How does a nanobody hold on to helices that display oily and charged side chains side by side? Leucines and valines invite burial, but covering their polar neighbours strips away water that something must replace. That was the problem posed by this site on a cytoplasmic protein from Enterobacteriaceae.

The target sequence, possibly a single domain: MIMNFLKAYNDFKESLNGTDSYVVLERNMTLLINEDQRNAAIYFTIRRFAHTYVLLYADQAVTTEFADDVKYEMQQYLNITLQVVNNEYSPERSWVALNKIIIDYEHSKKIF

The starting nanobody: QLQLVESGGGLVQAGGSMRLSCAASGTIFADAMGWHRQAPGKQRELVARIFEERTVYDDSVKGRFTISRDNTKNTVYLQMNSLKVEDTAVYYCAAITFNPGSWSTFKTYWGQGTQVTVSS

Predicted complex (target, then binder):
């Protein structure tokens, strides 16, 4: 049990709101794609969101309010993923959860 | 490594338009590209950055400037409309690379800059 989703979830939840936290999240999702292949699509999606934020905002000053809003949005995706993993969702329920995460991201009023 | 060459700067009247171009060449691929500017006596600041389909703009240029990228030419563009005297600055092309490893890191490469002067 080198990496599991609960550890990645708690590491991000307890982290600061800077881009370093998203780099760590990206790395942990990469490990989980290989270590928990049943949920690979959700991990890939989360990794993609984290990667995009880092590339857009690396070395940029952002307001604390903006950084907190972005972290709150990512935390919501991780909360959904935690339910999928902890409750061992069927493929059908997992697909619904993944679609919700993707739709919410595409309709977000945040800039990432 | 990675070299950036800007072009398109010069003198323009307030209210006018100008397009900057930046071609990247070298042994590595830029993950994100963007533009920064530095006015006299000020720090270099972000103007715009692009990664795939996502863009970021400084609030002072939203609605007036448009960043775009042609990945086949590894070239980024900045279309600047409704130019104001306060847009006068040296504009620097930036390329951001992702360096994977135990500590994933980013490196920023800079062009030499091109002067944009907006006269009233």
């Amino acid at each position: 049990m080198i990496m599991n989703f609960l550890k990645a979830y708690n590491d991000f939840k307890e982290s600061l709101n800077g881009t370093d936290s998203y780099v760590v999240l990206e790395r942990n999702m990469t490990l989980l794609i290989n270590e928990d292949q049943r949920n690979a699509a959700i991990y890939f999606t989360i990794r993609r969101f984290a990667h995009t934020y880092v590339l857009l905002y690396a070395d940029q000053a952002v307001t604390t309010e903006f950084a907190d809003d972005v972290k709150y949005e990512m935390q919501q995706y991780l909360n959904i993923t935690l339910q999928v993993v902890n409750n061992e969702y069927s493929p059908e329920r997992s697909w619904v959860a993944l679609n919700k995460i993707i739709i919410d991201y595409e309709h977000s009023k945040k800039i990432f | 490594q990675l070299q950036l060459v800007e072009s398109g700067g010069g003198l323009v009247q307030a209210g006018g338009s100008m397009r900057l171009s930046c071609a990247a060449s070298g042994t590595i691929f830029a993950d994100a590209m963007g533009w920064h500017r530095q006015a006299p006596g000020k720090q270099r600041e972000l103007v715009a950055r692009i990664f795939e389909e996502r863009t970021v703009y400084d609030d002072s240029v939203k609605g007036r400037f448009t960043i775009s990228r042609d990945n086949t030419k590894n070239t980024v563009y900045l279309q600047m409309n409704s130019l104001k005297v306060e847009d006068t600055a040296v504009y620097y092309c930036a390329a951001i690379t992702f360096n994977p490893g135990s500590w994933s890191t980013f490196k920023t490469y800079w062009g030499q800059g091109t002067q944009v002067t907006v006269s009233s």

Nothing was measured in a lab; every structure and every effect was a computed prediction. Numbering runs sequentially along each chain, without an antibody scheme. Each design was built on the current lead, initially the starting nanobody, and compared with it; mutations were kept only if they improved on it.

## Design 1: position 51

With F51→H in CDR2, predicted binding was reduced. The phenylalanine had nestled among target R48, H51, T52, L55 and L56. The variant could not be placed reliably, but a smaller, more polar ring probably suited those leucines less well.

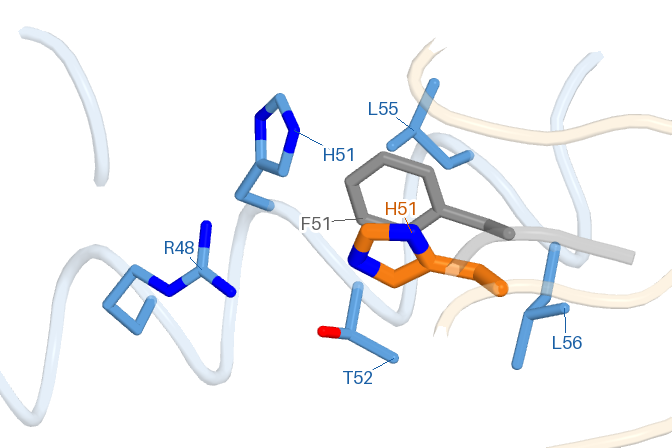
F51→H beside target R48, H51, T52, L55 and L56, with the old side chain gray, the new one orange and target residues blue. Here and below, any dashes link polar atoms that lie close in one sampled model; the text counts only contacts that most of the models share.

## Design 2: CDR1 and CDR2

The modelled interface deteriorated with A32→W/F51→N/E52→D/V56→M. Besides F51's contacts, the binder had used E52 for a salt bridge to target R48, V56 to cover target L56 and Y57, and A32 to graze target L55. No dependable pose emerged, and no single mutation could be blamed.

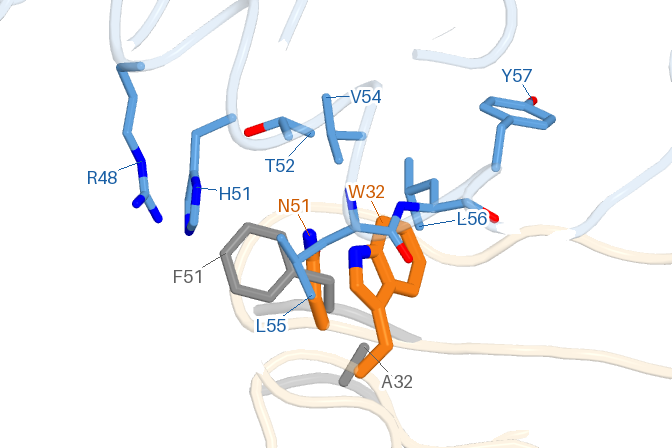
F51→N and A32→W, laid onto the earlier pose, near target R48, H51, L55 and L56.

## Design 3: position 108

T108→N in CDR3 was predicted to be harmful. The threonine had only brushed target D59, and the variant's placement was uncertain, so the contacts did not explain the loss.

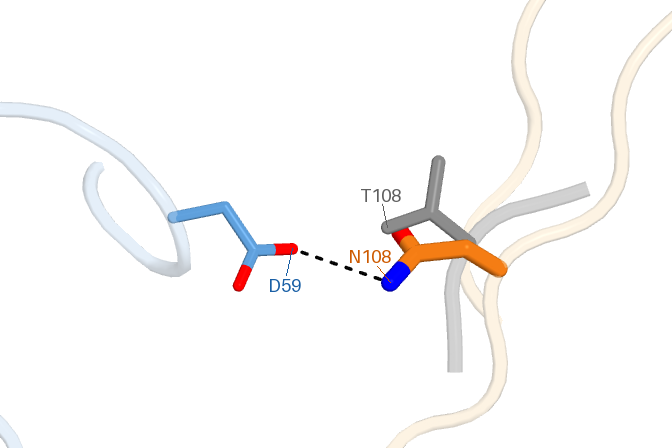
T108→N beside target D59.

## Design 4: position 96

For I96→E in CDR3, predicted affinity was lower. The isoleucine had lightly touched target L55. The new pose was unresolved, though putting a carboxylate beside a leucine plausibly carried a desolvation cost.

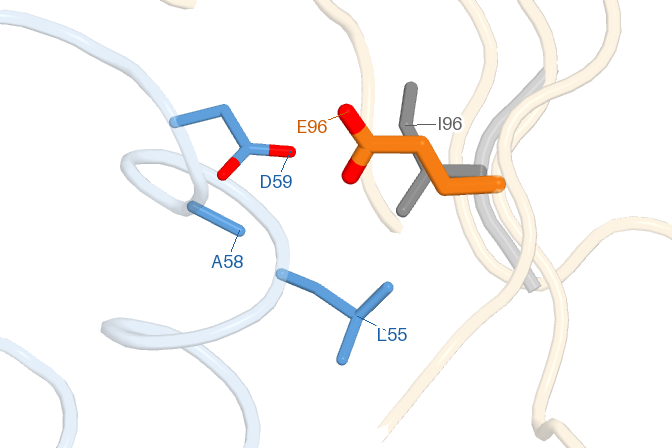
I96→E, laid onto the earlier pose, near target L55, A58 and D59.

## Design 5: CDR2 and CDR3

F51→Q/E52→W/S102→Q/F106→M reduced predicted binding. The binder gave up its F51 ring, its charge partner for target R48, and the F106 ring that had rested on target V54 and L55; its S102 had made no lasting contact. With no trustworthy pose, these effects remained entangled.

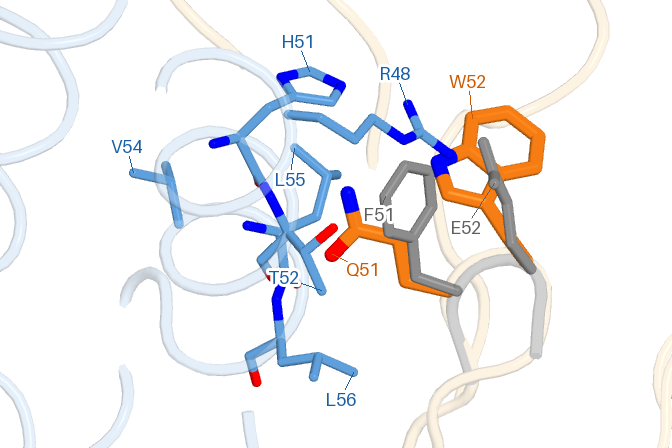
E52→W and F51→Q, laid onto the earlier pose, near target R48, H51 and L55.

## Design 6: all three loops

With D31→L/R49→K/E52→Y/F98→M, the modelled interface deteriorated. Binder D31 and F98 had touched target L55 and H51, respectively, while binder R49 had hydrogen-bonded to the backbone of target L55, L56 and A58. Lysine cannot reproduce arginine's broad fan of donors, which may have mattered, but the salt-bridging glutamate also went, and the pose was uncertain.

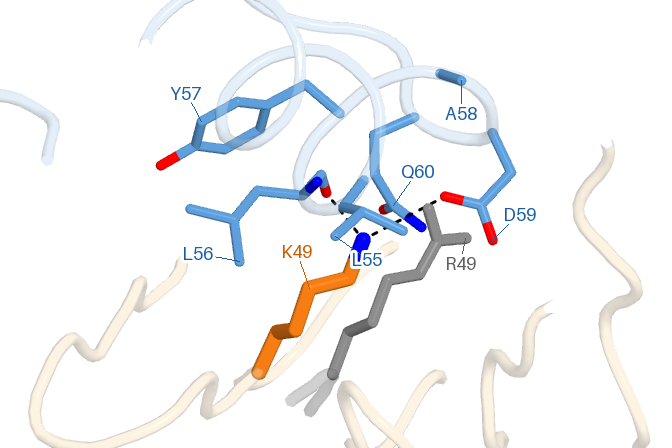
R49→K beside the target stretch from L55 to Q60.

## Design 7: rings and a proline

Predicted affinity was lower for A32→P/R49→F/E52→Y/I96→F. The mutations removed the binder's arginine donors and salt-bridging glutamate, and reshaped two positions bordering target L55. Any of these could have contributed; no convincing complex was obtained.

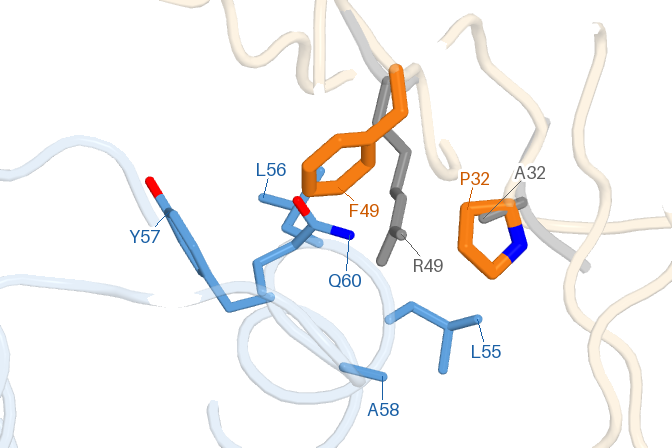
R49→F and A32→P, laid onto the earlier pose, near target L55, L56 and A58.

## Design 8: position 98

F98→L in CDR3 left predicted binding unchanged. Leucine lay against target H51 just as phenylalanine had, suggesting that this contact did not require an aromatic ring. The current lead kept F98.

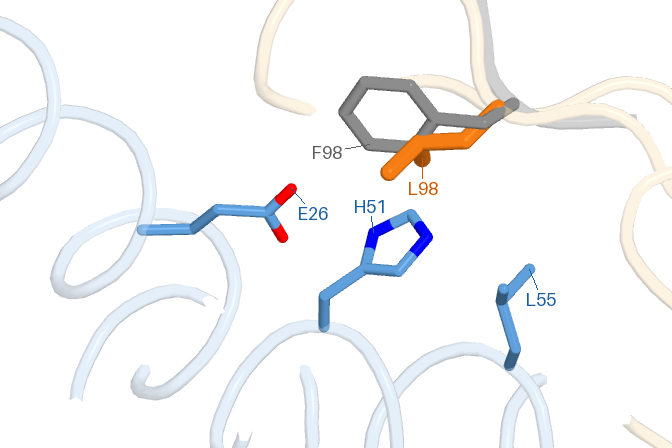
F98→L beside target E26, H51 and L55.

## Design 9: CDR1 and CDR2

A32→I/R49→S/F51→L/V56→K was predicted to be harmful. Serine was probably too short to reach the target backbone as arginine had, and lysine put a charge where valine had met target L56 and Y57. Both explanations remained tentative, given the accompanying mutations and an unsettled pose.

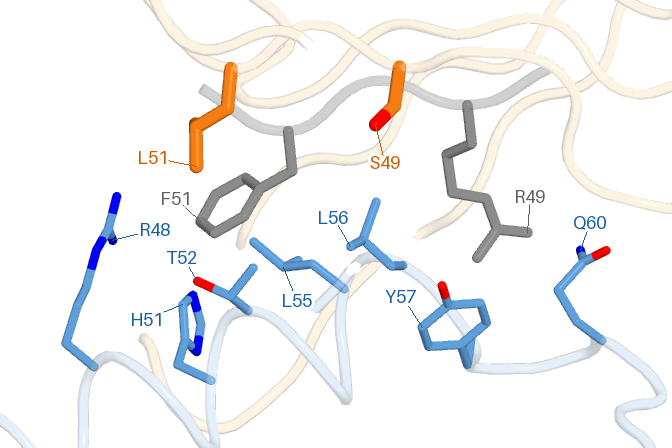
F51→L and R49→S near target R48, H51, L55, L56 and Q60.

## Design 10: position 104

S104→K in CDR3 was predicted to be harmless. Both side chains merely skimmed target V23. Elsewhere, binder R54 gained a hydrogen bond to the backbone of target Y105, while binder E53 approached the like-charged target E106, perhaps offsetting it. The mutation was not kept.

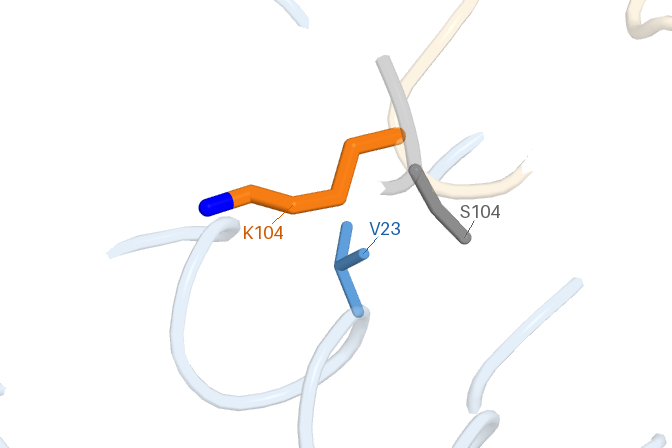
S104→K beside target V23.

## Design 11: position 52

With E52→W alone, predicted binding was reduced. This CDR2 glutamate had paired with target R48. The variant had no reliable pose, but the result suggested that aromatic bulk was a poor substitute for a complementary charge.

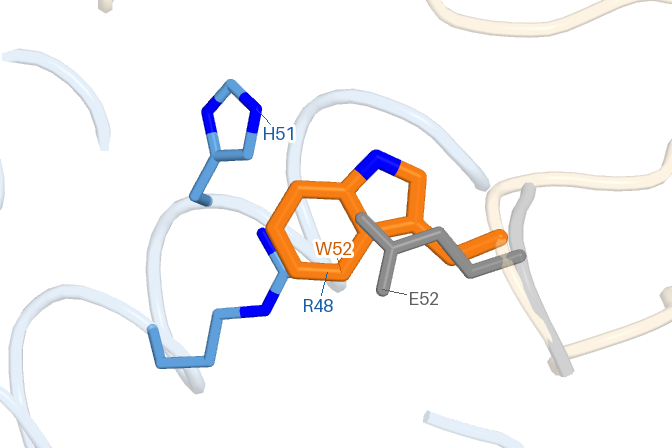
E52→W, laid onto the earlier pose, near target R48 and H51.

## Design 12: position 56

V56→F in CDR2 lowered predicted affinity. Valine had fitted against target L56 and Y57. Phenylalanine is also hydrophobic, so size or shape was the likelier problem, although the variant's position was too uncertain to confirm that.

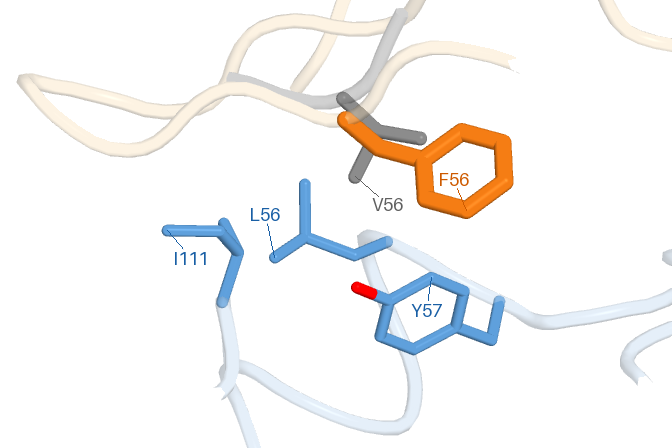
V56→F beside target L56, Y57 and I111.

## Design 13: position 98

With F98→Y, predicted binding was greatly improved. Phenylalanine had contacted only target H51; tyrosine kept that contact, hydrogen-bonded to target E26, and pressed against target E26, V54 and L55. Meanwhile, binder R49 traded its contacts with target A58 and Q60 for a salt bridge to target D59.

Since leucine had made no difference here, the likely explanation was the hydroxyl, which offered a carboxylate a partner while the ring covered nonpolar surface. This design became the current lead.

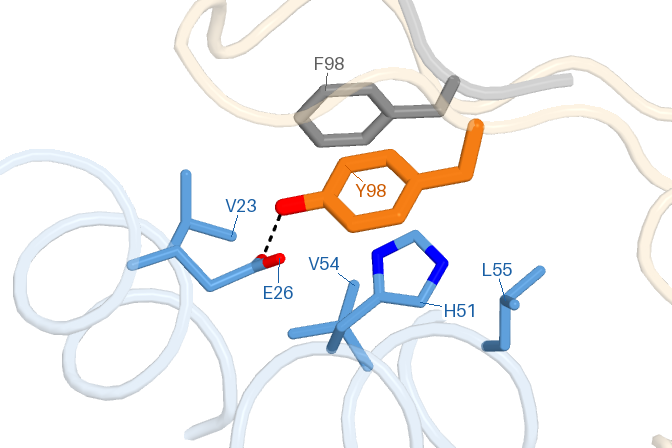
F98→Y among target V23, E26, H51, V54 and L55.

## Design 14: position 106

The same substitution further along CDR3, F106→Y, left predicted affinity unchanged. The ring stayed on target V54 and L55 but exchanged target A58 and D59 for V23 and H51, hydrogen-bonding to the histidine. Binder S104 gained a backbone hydrogen bond to target R27, whereas binder R49 lost its salt bridge and Y98 some packing. Gains and losses apparently balanced, and the current lead stood.

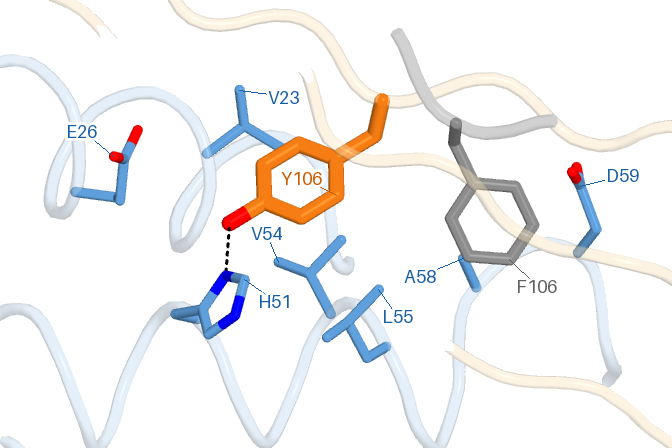
F106→Y among target V23, H51, V54, L55 and D59.

## Design 15: CDR2 and CDR3

The modelled interface improved with R54→L/W103→F/F106→Y/T108→H. The pose shifted, and binder H108 now lay against target D59 and hydrogen-bonded to it, where threonine had hardly reached. The binder's framework H36 bonded to that aspartate's backbone, and its Y106 again bonded to target H51.

Binder L54 settled on target L56, giving up arginine's contacts with target Y105 and F112. Binder F103 only grazed target R27, whereas tryptophan had covered target D20, V23 and V24. The closer hold on target D59 was a plausible source of the gain, but no mutation could be credited alone. All four passed into the current lead.

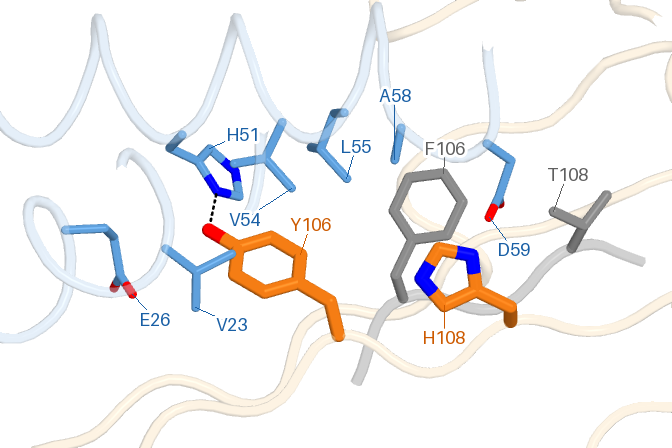
F106→Y and T108→H near target V23, H51, V54, L55 and D59.

## Design 16: position 101

G101→R in CDR3 sharply reduced predicted binding. Glycine had just reached target T30, and arginine found no steady partner. Binder S104 lost its hydrogen bond to target E26 and its backbone bond to target R27, although binder Y106 picked up that glutamate. The loop may have depended on glycine's backbone freedom.

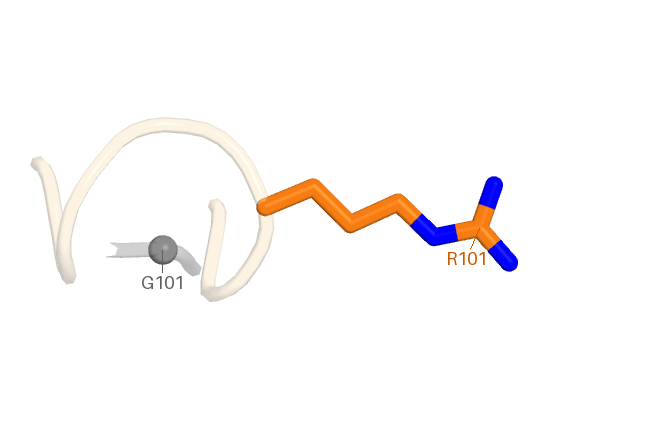
G101→R, with no target residue close enough to be drawn.

## Design 17: CDR1 and CDR3

Predicted affinity was far lower with A32→W/Y98→H/S104→R/Y106→R. The replaced residues had engaged target E26, R27, H51 and L55. Now the nanobody sat differently, with its W32 bonded to target D104, its H98 to target H107, its R104 against target K109, and its R106 salt-bridged to target E73 and D104. Those contacts apparently could not make up for the original network.

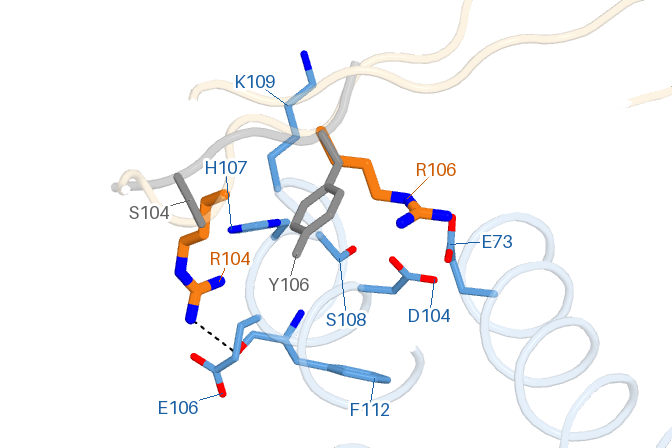
Y106→R and S104→R, with the old binder laid onto the new pose, near target E73, D104, H107 and K109.

## Design 18: position 104

S104→W was predicted to be very harmful. Serine had hydrogen-bonded to target E26 and R27; tryptophan simply leaned on the arginine, and binder H36 also lost its bond to target D59. Lysine had been tolerated here before serine made those bonds, suggesting that the position had become sensitive as the interface changed.

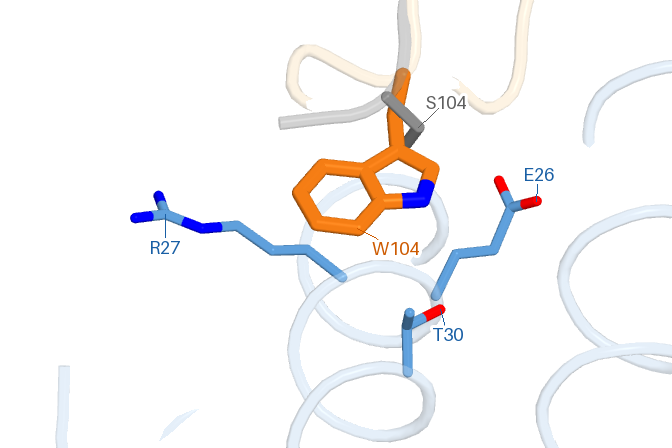
S104→W beside target E26, R27 and T30.

## What the predictions favored

The best overall was design 15, carrying R54→L/F98→Y/W103→F/F106→Y/T108→H, with a confidently modelled interface and far higher predicted affinity than the start.

Its sequence: QLQLVESGGGLVQAGGSMRLSCAASGTIFADAMGWHRQAPGKQRELVARIFEELTVYDDSVKGRFTISRDNTKNTVYLQMNSLKVEDTAVYYCAAITYNPGSFSTYKHYWGQGTQVTVSS

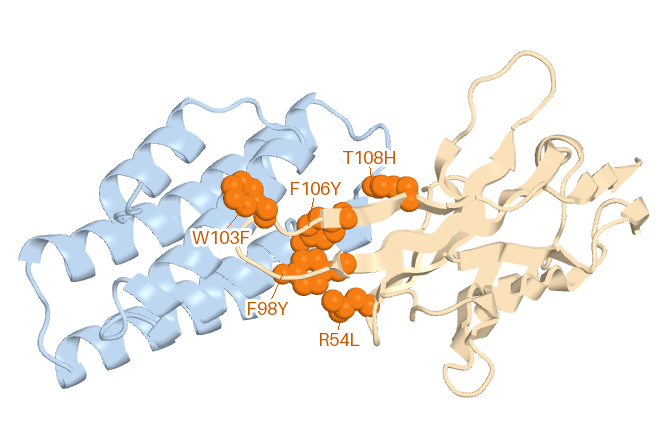
The whole final complex, with the target pale blue, the binder pale orange and side chains that differ from the start as orange spheres.

The predictions favored a hydrophobic centre ringed by matched polar partners. Binder F51, V56 and I96, joined by A32 and L54, covered target L55 and L56. Around them, binder R49 offered donors to the target backbone, E52 a negative charge to target R48, and H36 and H108 hydrogen bonds to target D59. The clearest single gain was tyrosine at binder position 98, reaching target E26. Nearby, the binder's small, polar S104 engaged target E26 and R27, while either phenylalanine or tyrosine served at its position 106.

On the binder, the predictions argued against a polar ring at 51, a negative charge at 96, asparagine at 108, bulky aromatics at 52, 56 or 104, and arginine in place of the glycine at 101.